# Designing a minibinder against a bacterial RidA family protein

The target is a bacterial RidA family protein.

Target sequence: MPKEHLNPRELPNWAETFSQIVVVRTTAARLIWVSGQVAVDADNRVVGPGDLAQQAEYAFGNLSMALEAAGASLDDVVRLGIYVKNLRHEDRAVIRKALRRVFVRDTLPTSTWLGVTSLALDELLIEVEATAVIELNDVAPPNITVQRTSARGSRQESLGTDRRDRHPEP

Starting binder: RLTSDVAGFEVELDRDDDGNPVVVITRGGYERVYPLADSEIEIEDDEDDPDYVIFRLYRRVRDRLRLVMAFLLRRDDD

In silico complex, binder last:
């Protein structure tokens, strides 16, 4: 089965080291592995240093965008890995609140929470990885997203690339 | 117009080039555009902070609603 590697432009660019998303298509389902999401923006800058609540919300936001790029939804997540730098008992309420805002009670995924000494960058406080499974009948309709992008994180400025390149074929 | 200081998302109602109503979700200079004809929005007051709501966007897939994005937004009163 071929693997599809996705690195959406609205997520941080780590393509020199790993893929943000890997999708495997079977006859019945898509299997989706999402790399650990952290509070890093599209320009690869850390968001919310020292602020666990902000970093948790940002990381789950990145997760949401990654899932959509793979044709999946938050309802399709079956497993979360949550890694917190120097996890303290009081941090649990912060993480639980962020999780409950993103995942509806009837579709809560399985979850593992671990305290770790450090993450890949010193300012990162939380990392969230996910595995999703979506049945083929539940895959989002094709071509419903009209994306307009202004890529300002590159060394080159890109302007006016948001045209409808949905090409009606003759 | 709703803005999230915590997750960095901005949400706006707008129209596409054909005049159809859309929801535009922006973060970090990137926009994602969702046709309202195929979407539903749920707004729920946050239990802990009355200045915030939980914004949920669903997409319709074969008469089922699938939760696509959910995040905390600060209510814009002014």
């Amino acid at each position: 089965m071929p693997k599809e590697h996705l690195n959406p432009r609205e997520l941080p660019n780590w393509a020199e080291t790993f893929s943000q998303i890997v999708v495997v298509r079977t006859t019945a389902a898509r299997l989706i592995w999402v790399s650990g999401q952290v509070a890093v923006d599209a320009d690869n800058r850390v968001v919310g240093p020292g602020d666990l609540a902000q970093q948790a919300e940002y990381a789950f936001g990145n997760l949401s965008m990654a899932l959509e790029a793979a044709g999946a939804s938050l309802d399709d997540v079956v497993r979360l890995g949550i890694y917190v730098k120097n996890l303290r008992h009081e941090d649990r309420a912060v993480i639980r609140k962020a999780l409950r805002r993103v995942f509806v009670r009837d579709t809560l995924p399985t979850s593992t929470w671990l305290g770790v000494t450090s993450l890949a960058l010193d300012e990162l406080l939380i990392e969230v990885e996910a595995t999703a499974v979506i049945e083929l009948n539940d895959v989002a309709p094709p071509n419903i997203t009209v994306q307009r992008t202004s890529a300002r994180g590159s060394r080159q400025e890109s302007l006016g690339t948001d045209r409808r390149d949905r090409h009606p074929e003759p | 117009r709703l803005t999230s200081d915590v997750a960095g998302f901005e949400v706006e109602l707008d129209r596409d080039d054909d005049g159809n109503p859309v929801v535009v979700i922006t973060r970090g200079g990137y926009e994602r555009v969702y046709p309202l004809a195929d979407s539903e929005i749920e707004i729920e007051d946050d239990e802990d902070d009355p200045d915030y709501v939980i914004f949920r966007l669903y997409r319709r897939v074969r008469d089922r609603l699938r939760l696509v994005m959910a995040f905390l937004l600060r209510r814009d009163d002014d």

Every structure and every effect on binding described here is computed, and none has been measured.

## The target's Glu57–Glu68 helix and Arg101

Step 1, A7R with I54E, gives a poorer predicted binder than the starting design. In the starting pose, binder Ala7 sits in a loop against target Glu57, and Ile54, on strand 5, rests on target Arg101. Both edits look like charge matches, yet the model cannot place the variant with confidence. Opposite charges may be of little use without room to pair.

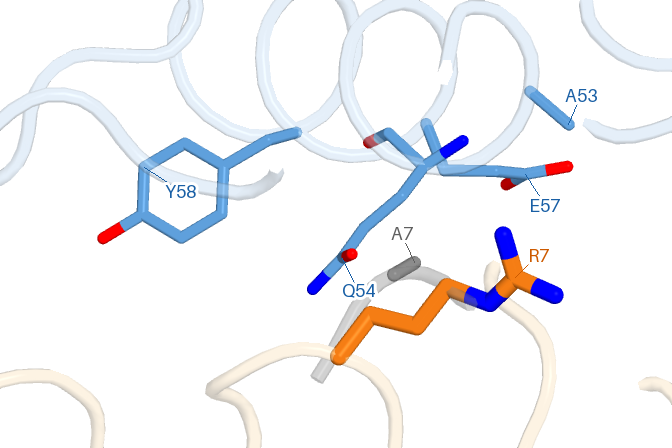
A7R near target Ala53, Gln54, Glu57 and Tyr58, with the old side chain in gray, the new one in orange and target residues in blue. Dashes in these pictures mark polar contacts in a single prediction; the text counts only contacts that most of the models share.

Step 2 combines A7Q with Y34A and is computed to be unfavorable. Glutamine adds bulk beside target Glu57, while alanine removes the strand 3 ring that lies against target Glu68 and hydrogen-bonds to it. No reliable pose emerges, and either edit could be responsible.

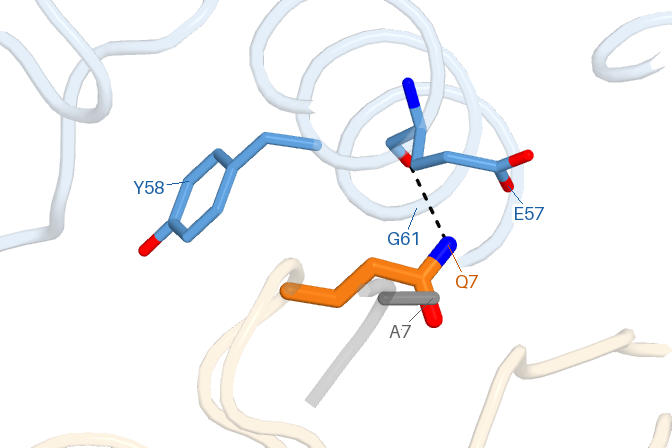
A7Q beside target Glu57, Tyr58 and Gly61.

In step 3, E40R and I54V are predicted to be harmless, with no real gain. Binder position 40, on strand 4, has no lasting target contact with either charge, and valine leans on target Arg101 as isoleucine does. New contacts elsewhere, including a salt bridge from binder Arg59 to target Glu68, bring no net benefit. The starting design remains the incumbent.

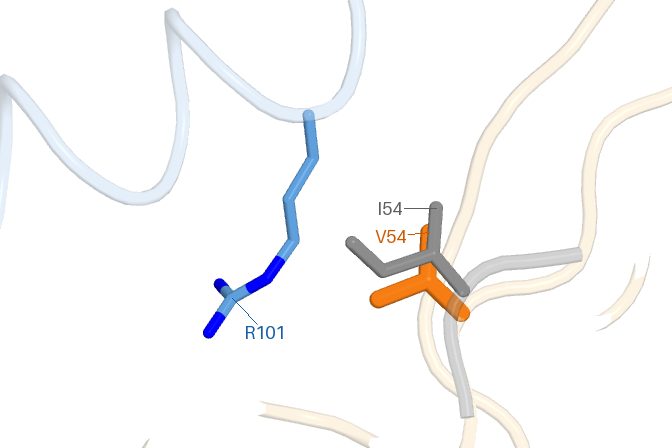
I54V next to target Arg101.

Step 4, Y34D with I54Q, leaves predicted binding about where it was. Aspartate gives up the tyrosine's hold on target Glu68, and glutamine only grazes target Arg101. The pose shifts, and binder Tyr30 now meets target Met65 and hydrogen-bonds to Glu68, which may compensate. Neither edit is kept.

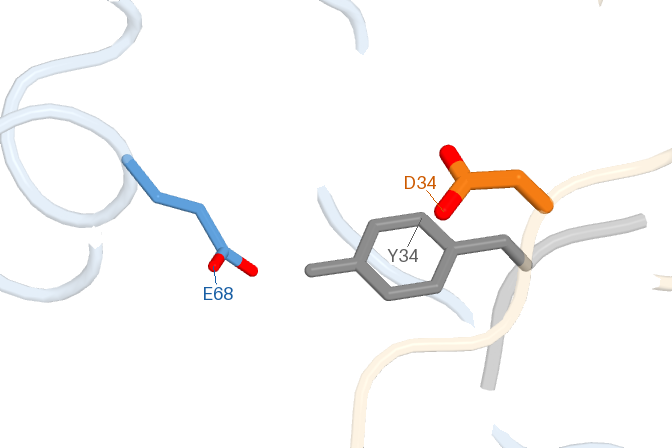
Y34D and target Glu68.

With A7E and Y30L, step 5 is less likely to bind, by the model. The first edit puts an acid beside target Glu57. The second removes a strand 3 ring that rests on target Arg9, Glu10 and Ala42. Repulsion and lost packing are both plausible, but the pose is too uncertain to tell them apart.

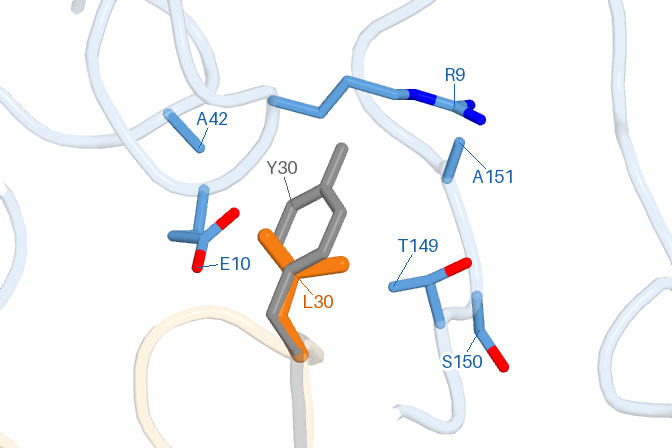
Y30L, laid onto the earlier pose, with target Arg9, Glu10 and Ala42.

## Strand 6 and the binder's charged residues

Step 6 makes R1M and L67A, and the pair is computed to be strongly unfavorable. Binder Arg1 has no steady partner on the target. Leu67, on strand 6, nestles against target Leu74 and makes backbone hydrogen bonds to Leu74 and Asp75. Alanine could make those bonds too, so the loss of a convincing pose may mean that the leucine side chain helps seat the strand.

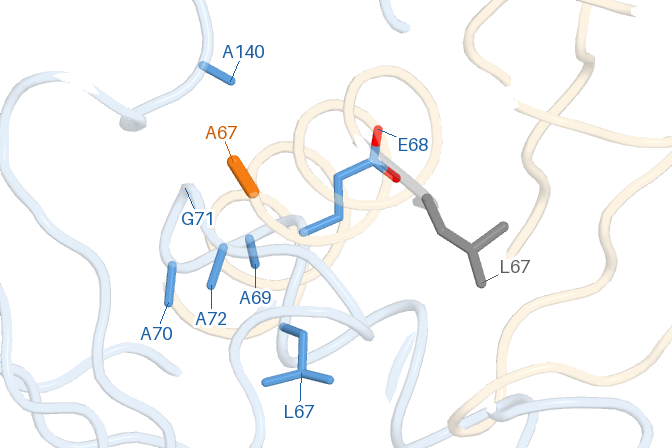
L67A, laid onto the earlier pose, near target Glu68, Gly71, Ala72 and Ala140.

Y34R and D46E, in step 7, are predicted to be harmful. In principle arginine could replace the tyrosine's hydrogen bond to target Glu68, and glutamate could keep the salt bridge from binder loop residue Asp46 to target Arg101. The model finds no dependable arrangement, however, so reach and shape may matter as much as charge.

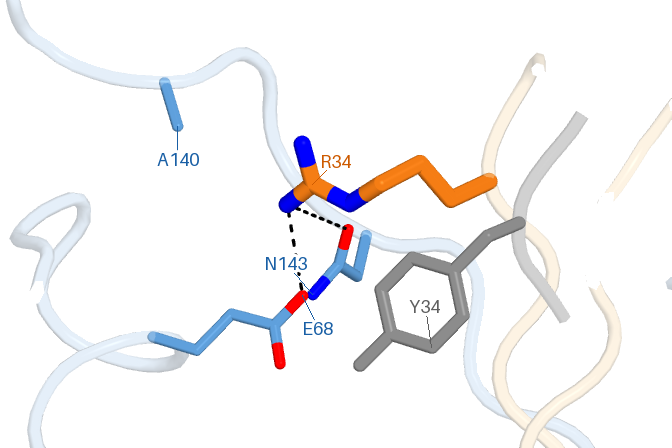
Y34R with target Glu68, Ala140 and Asn143.

Step 8, D17T with R60W, yields a much poorer predicted binder, with no trustworthy pose. Neither binder Asp17, in a loop, nor Arg60, on strand 5, touches the target consistently, so the contacts do not explain this. An effect on the binder's own fold is possible.

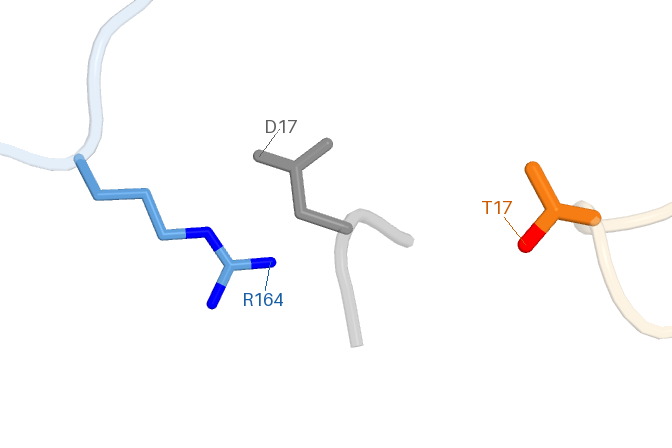
D17T, laid onto the earlier pose, with target Arg164.

Step 9 brings R27E and D48T, and is far less likely to bind, by the model. Binder Arg27, on strand 2, lies along target Tyr58 and hydrogen-bonds to its backbone and to Asn62. Glutamate is shorter and cannot donate those bonds. Threonine also forfeits the salt bridge from loop residue Asp48 to target Lys97. The variant cannot be placed reliably, and either loss may contribute.

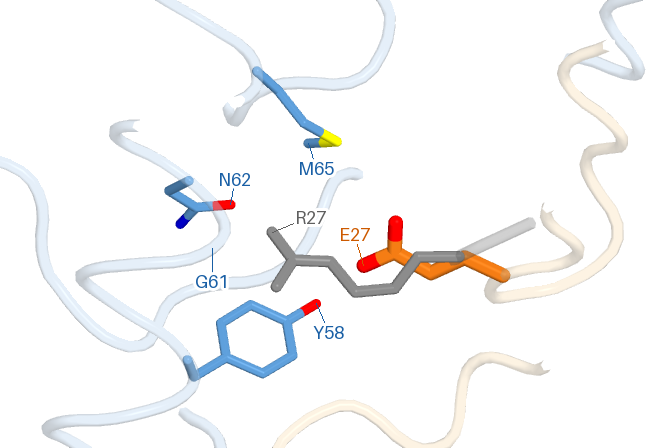
R27E, laid onto the earlier pose, facing target Tyr58, Gly61, Asn62 and Met65.

## Around the target's Met65, Glu68 and Arg101

In step 10, Y30W with A70S is computed to be favorable and becomes the incumbent. Tryptophan keeps the contact with target Glu10 and trades Arg9 and Ala42 for Met65, a good partner for a broad ring. On strand 6, Ala70 only brushes the target, whereas serine hydrogen-bonds to the backbone of target Arg101 and rests against Val102. The pose shifts, moving binder Tyr34 from target Glu68 to Asn143. Either edit could account for the gain.

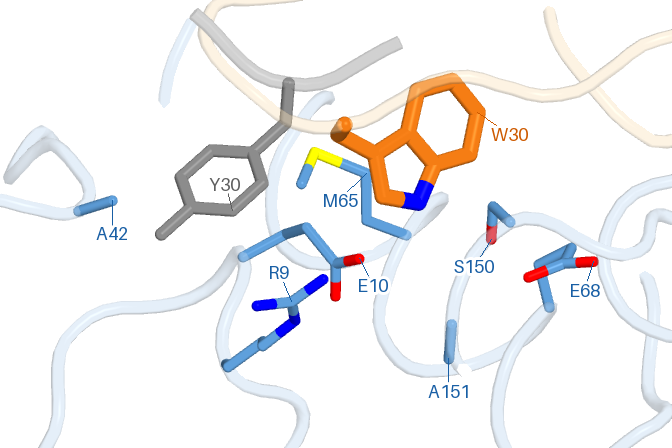
Y30W among target Arg9, Glu10, Ala42, Met65 and Glu68.

Step 11 tries Y34E and R64L on this new incumbent and is predicted to be harmful. Glutamate replaces the ring's contact with target Asn143 and puts a negative charge close to target Glu68. Leucine, on strand 6, loses the salt bridge from binder Arg64 to target Asp138. The pose moves again. Since an acid at position 34 was tolerated in step 4, charge alone is an incomplete explanation.

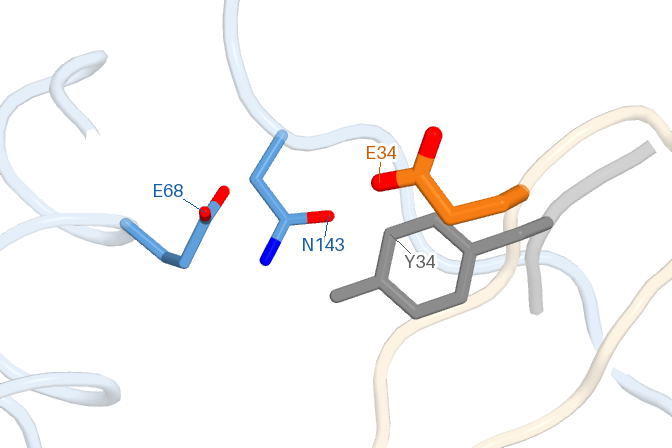
Y34E near target Glu68 and Asn143.

V6N and L72A make step 12 a better predicted binder, and both are carried forward. Asparagine keeps the valine's packing on target Gln54 and Glu57 and adds a hydrogen bond to Glu57. Alanine, on strand 6, still touches target Arg101. As the pose shifts, binder Glu47 pairs with target Arg100 and Arg105, and Asp49 takes over target Lys97 from Asp48. The smaller side chain may let this acidic loop settle against the basic patch.

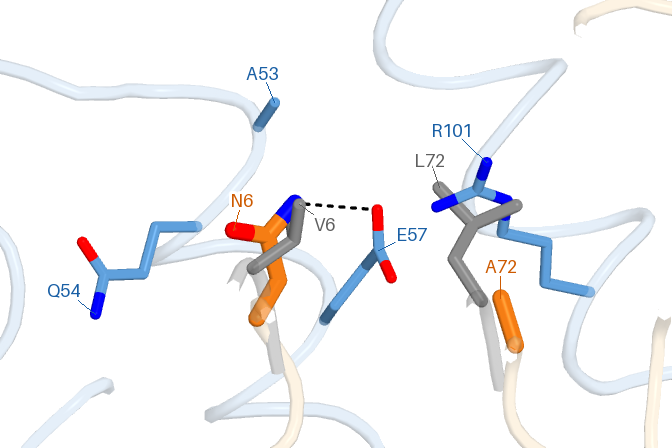
V6N and L72A with target Ala53, Gln54, Glu57 and Arg101.

Step 13, V68Y with M69Y, is more likely to bind, by the model, and takes over as the incumbent. Binder Val68 hardly reaches the target, but tyrosine spreads across target Glu68, Ala72, Ser73 and Ala140. Binder Tyr69 keeps the methionine's contact with target Ser64, extends to Met65 and hydrogen-bonds to Glu68. Binder Tyr34 and Arg59 also engage that glutamate as Arg32 lets go. Together the new rings seem to fill underused space along strand 6.

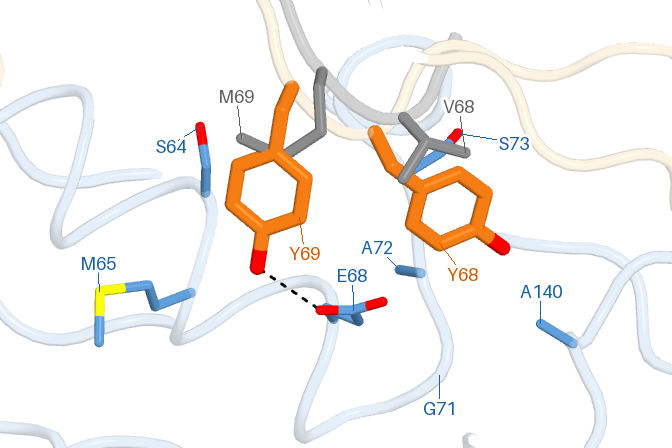
V68Y and M69Y against target Ser64, Met65, Glu68, Ala72, Ser73 and Ala140.

## The interface rim and the target's Tyr58

Step 14, L13F with Y52N, is computed to be neutral and is not kept. Binder position 13, on strand 1, has no stable target contact with either side chain. Position 52 only skims target Arg101, before and after. The lack of change fits their peripheral location.

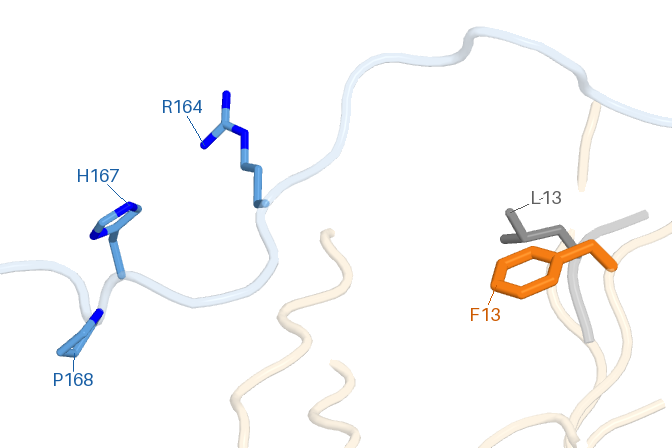
L13F with target Arg164, His167 and Pro168.

For step 15, I54L and F71V give a poorer predicted binder. Leucine still lies on target Arg101, and valine, on strand 6, grazes it as phenylalanine does. The local contacts explain little, but binder Arg27 loses its hydrogen bond to the backbone of target Tyr58. Altered packing within the binder may be felt at a distance.

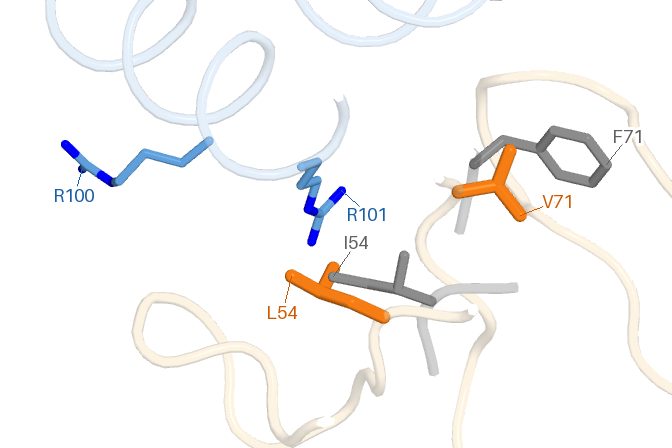
I54L and F71V beside target Arg100 and Arg101.

R27M and R62L, in step 16, are predicted to be very harmful. Methionine covers target Tyr58, Gly61, Asn62 and Met65 but cannot make the arginine's hydrogen bonds. Loop residue 62 touches target Asn137 either way. Binder Asn6 also loses target Glu57, and Phe9 loses Met65. Taken with step 9, this suggests that the polar tip of Arg27 matters, though neither step isolates it.

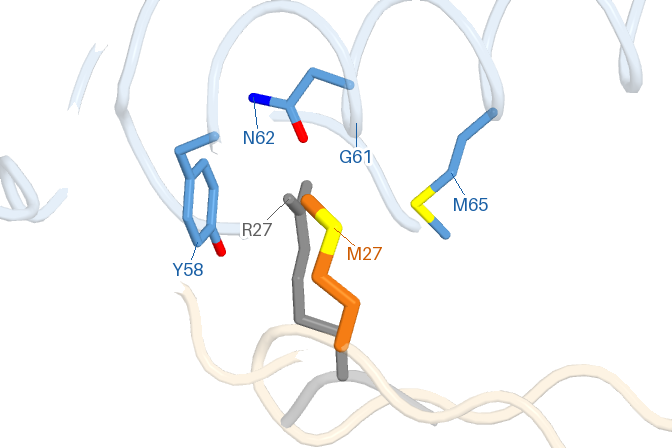
R27M along target Tyr58, Gly61, Asn62 and Met65.

Step 17 pairs N6P with A72L and is computed to be unfavorable. Proline stays against target Gln54 and Glu57 but cannot donate the hydrogen bond. Leucine again meets target Arg101, while salt bridges from binder Asp48 to target Arg100 and from Asp49 to Lys97 disappear. This roughly mirrors step 12, again without separating the two positions.

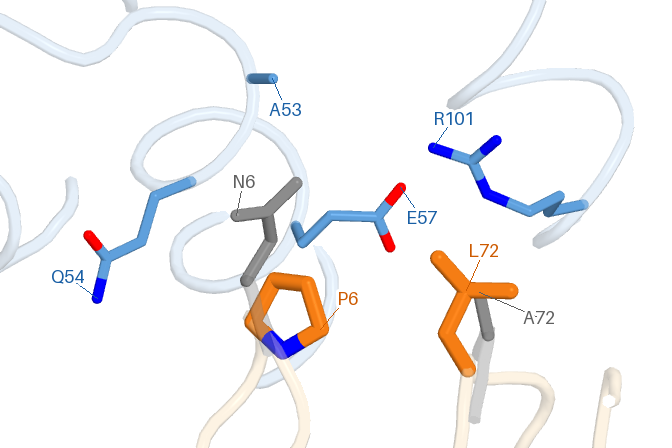
N6P and A72L near target Ala53, Gln54, Glu57 and Arg101.

Step 18, A7F with R64D, is less likely to bind, by the model. Phenylalanine leaves target Glu57 for Val47 and Tyr58, and neighboring binder Asn6 loses Glu57 too, perhaps displaced by the ring. Aspartate gives up the salt bridge to target Asp138 and makes no steady contact in its place.

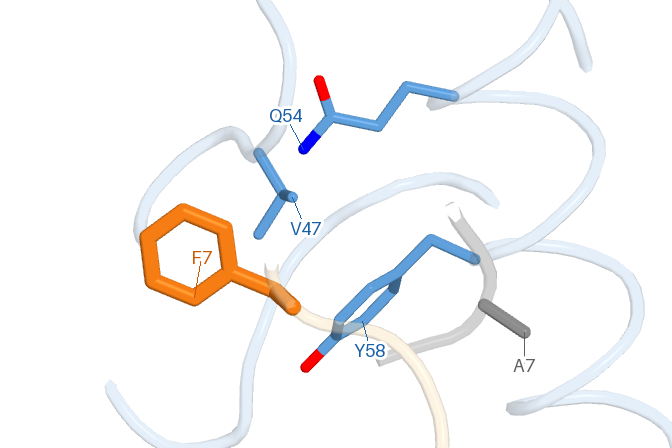
A7F with target Val47, Gln54 and Tyr58, the old binder laid onto the new pose.

## The whole interface

The best design is the incumbent from step 13, carrying V6N, Y30W, V68Y, M69Y, A70S and L72A. It is a far better predicted binder than the start, and the model is confident of its interface.

Final binder: RLTSDNAGFEVELDRDDDGNPVVVITRGGWERVYPLADSEIEIEDDEDDPDYVIFRLYRRVRDRLRLYYSFALRRDDD

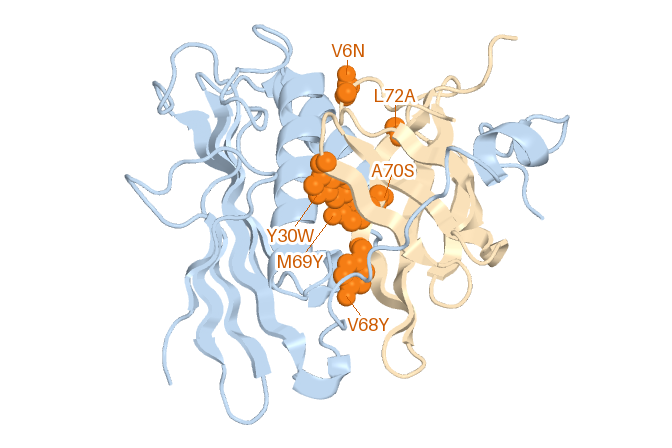
The final complex, with the target in pale blue, the binder in pale orange and side chains that differ from the start as orange spheres.

Because edits came in pairs, the preferences at single positions are inferences. Along the target's Glu57–Glu68 helix, the predictions favor packing combined with hydrogen bonding: binder Asn6 at Glu57, Arg27 at Tyr58 and Asn62, Trp30 over Met65, and tyrosines at 68 and 69 around Glu68. Binder Tyr34 joins them but appears less essential. On strand 6, they favor Leu67 against target Leu74, a small hydrogen-bond donor at 70 for the backbone of target Arg101, and a small side chain at 72.

On the flanks, the predictions favor complementary charge. Binder aspartates at 46, 48 and 49 face target Lys97, Arg100 and Arg101, while binder arginines at 64 and 66 meet target Asp138, with Arg66 also reaching Asp76.

They argue against enlarging binder Ala7, since every larger residue tried there belonged to a poorer predicted binder, and against removing Arg27, Arg64 or Leu67. Neither a seeming charge match nor a lack of target contact is enough to make an edit safe.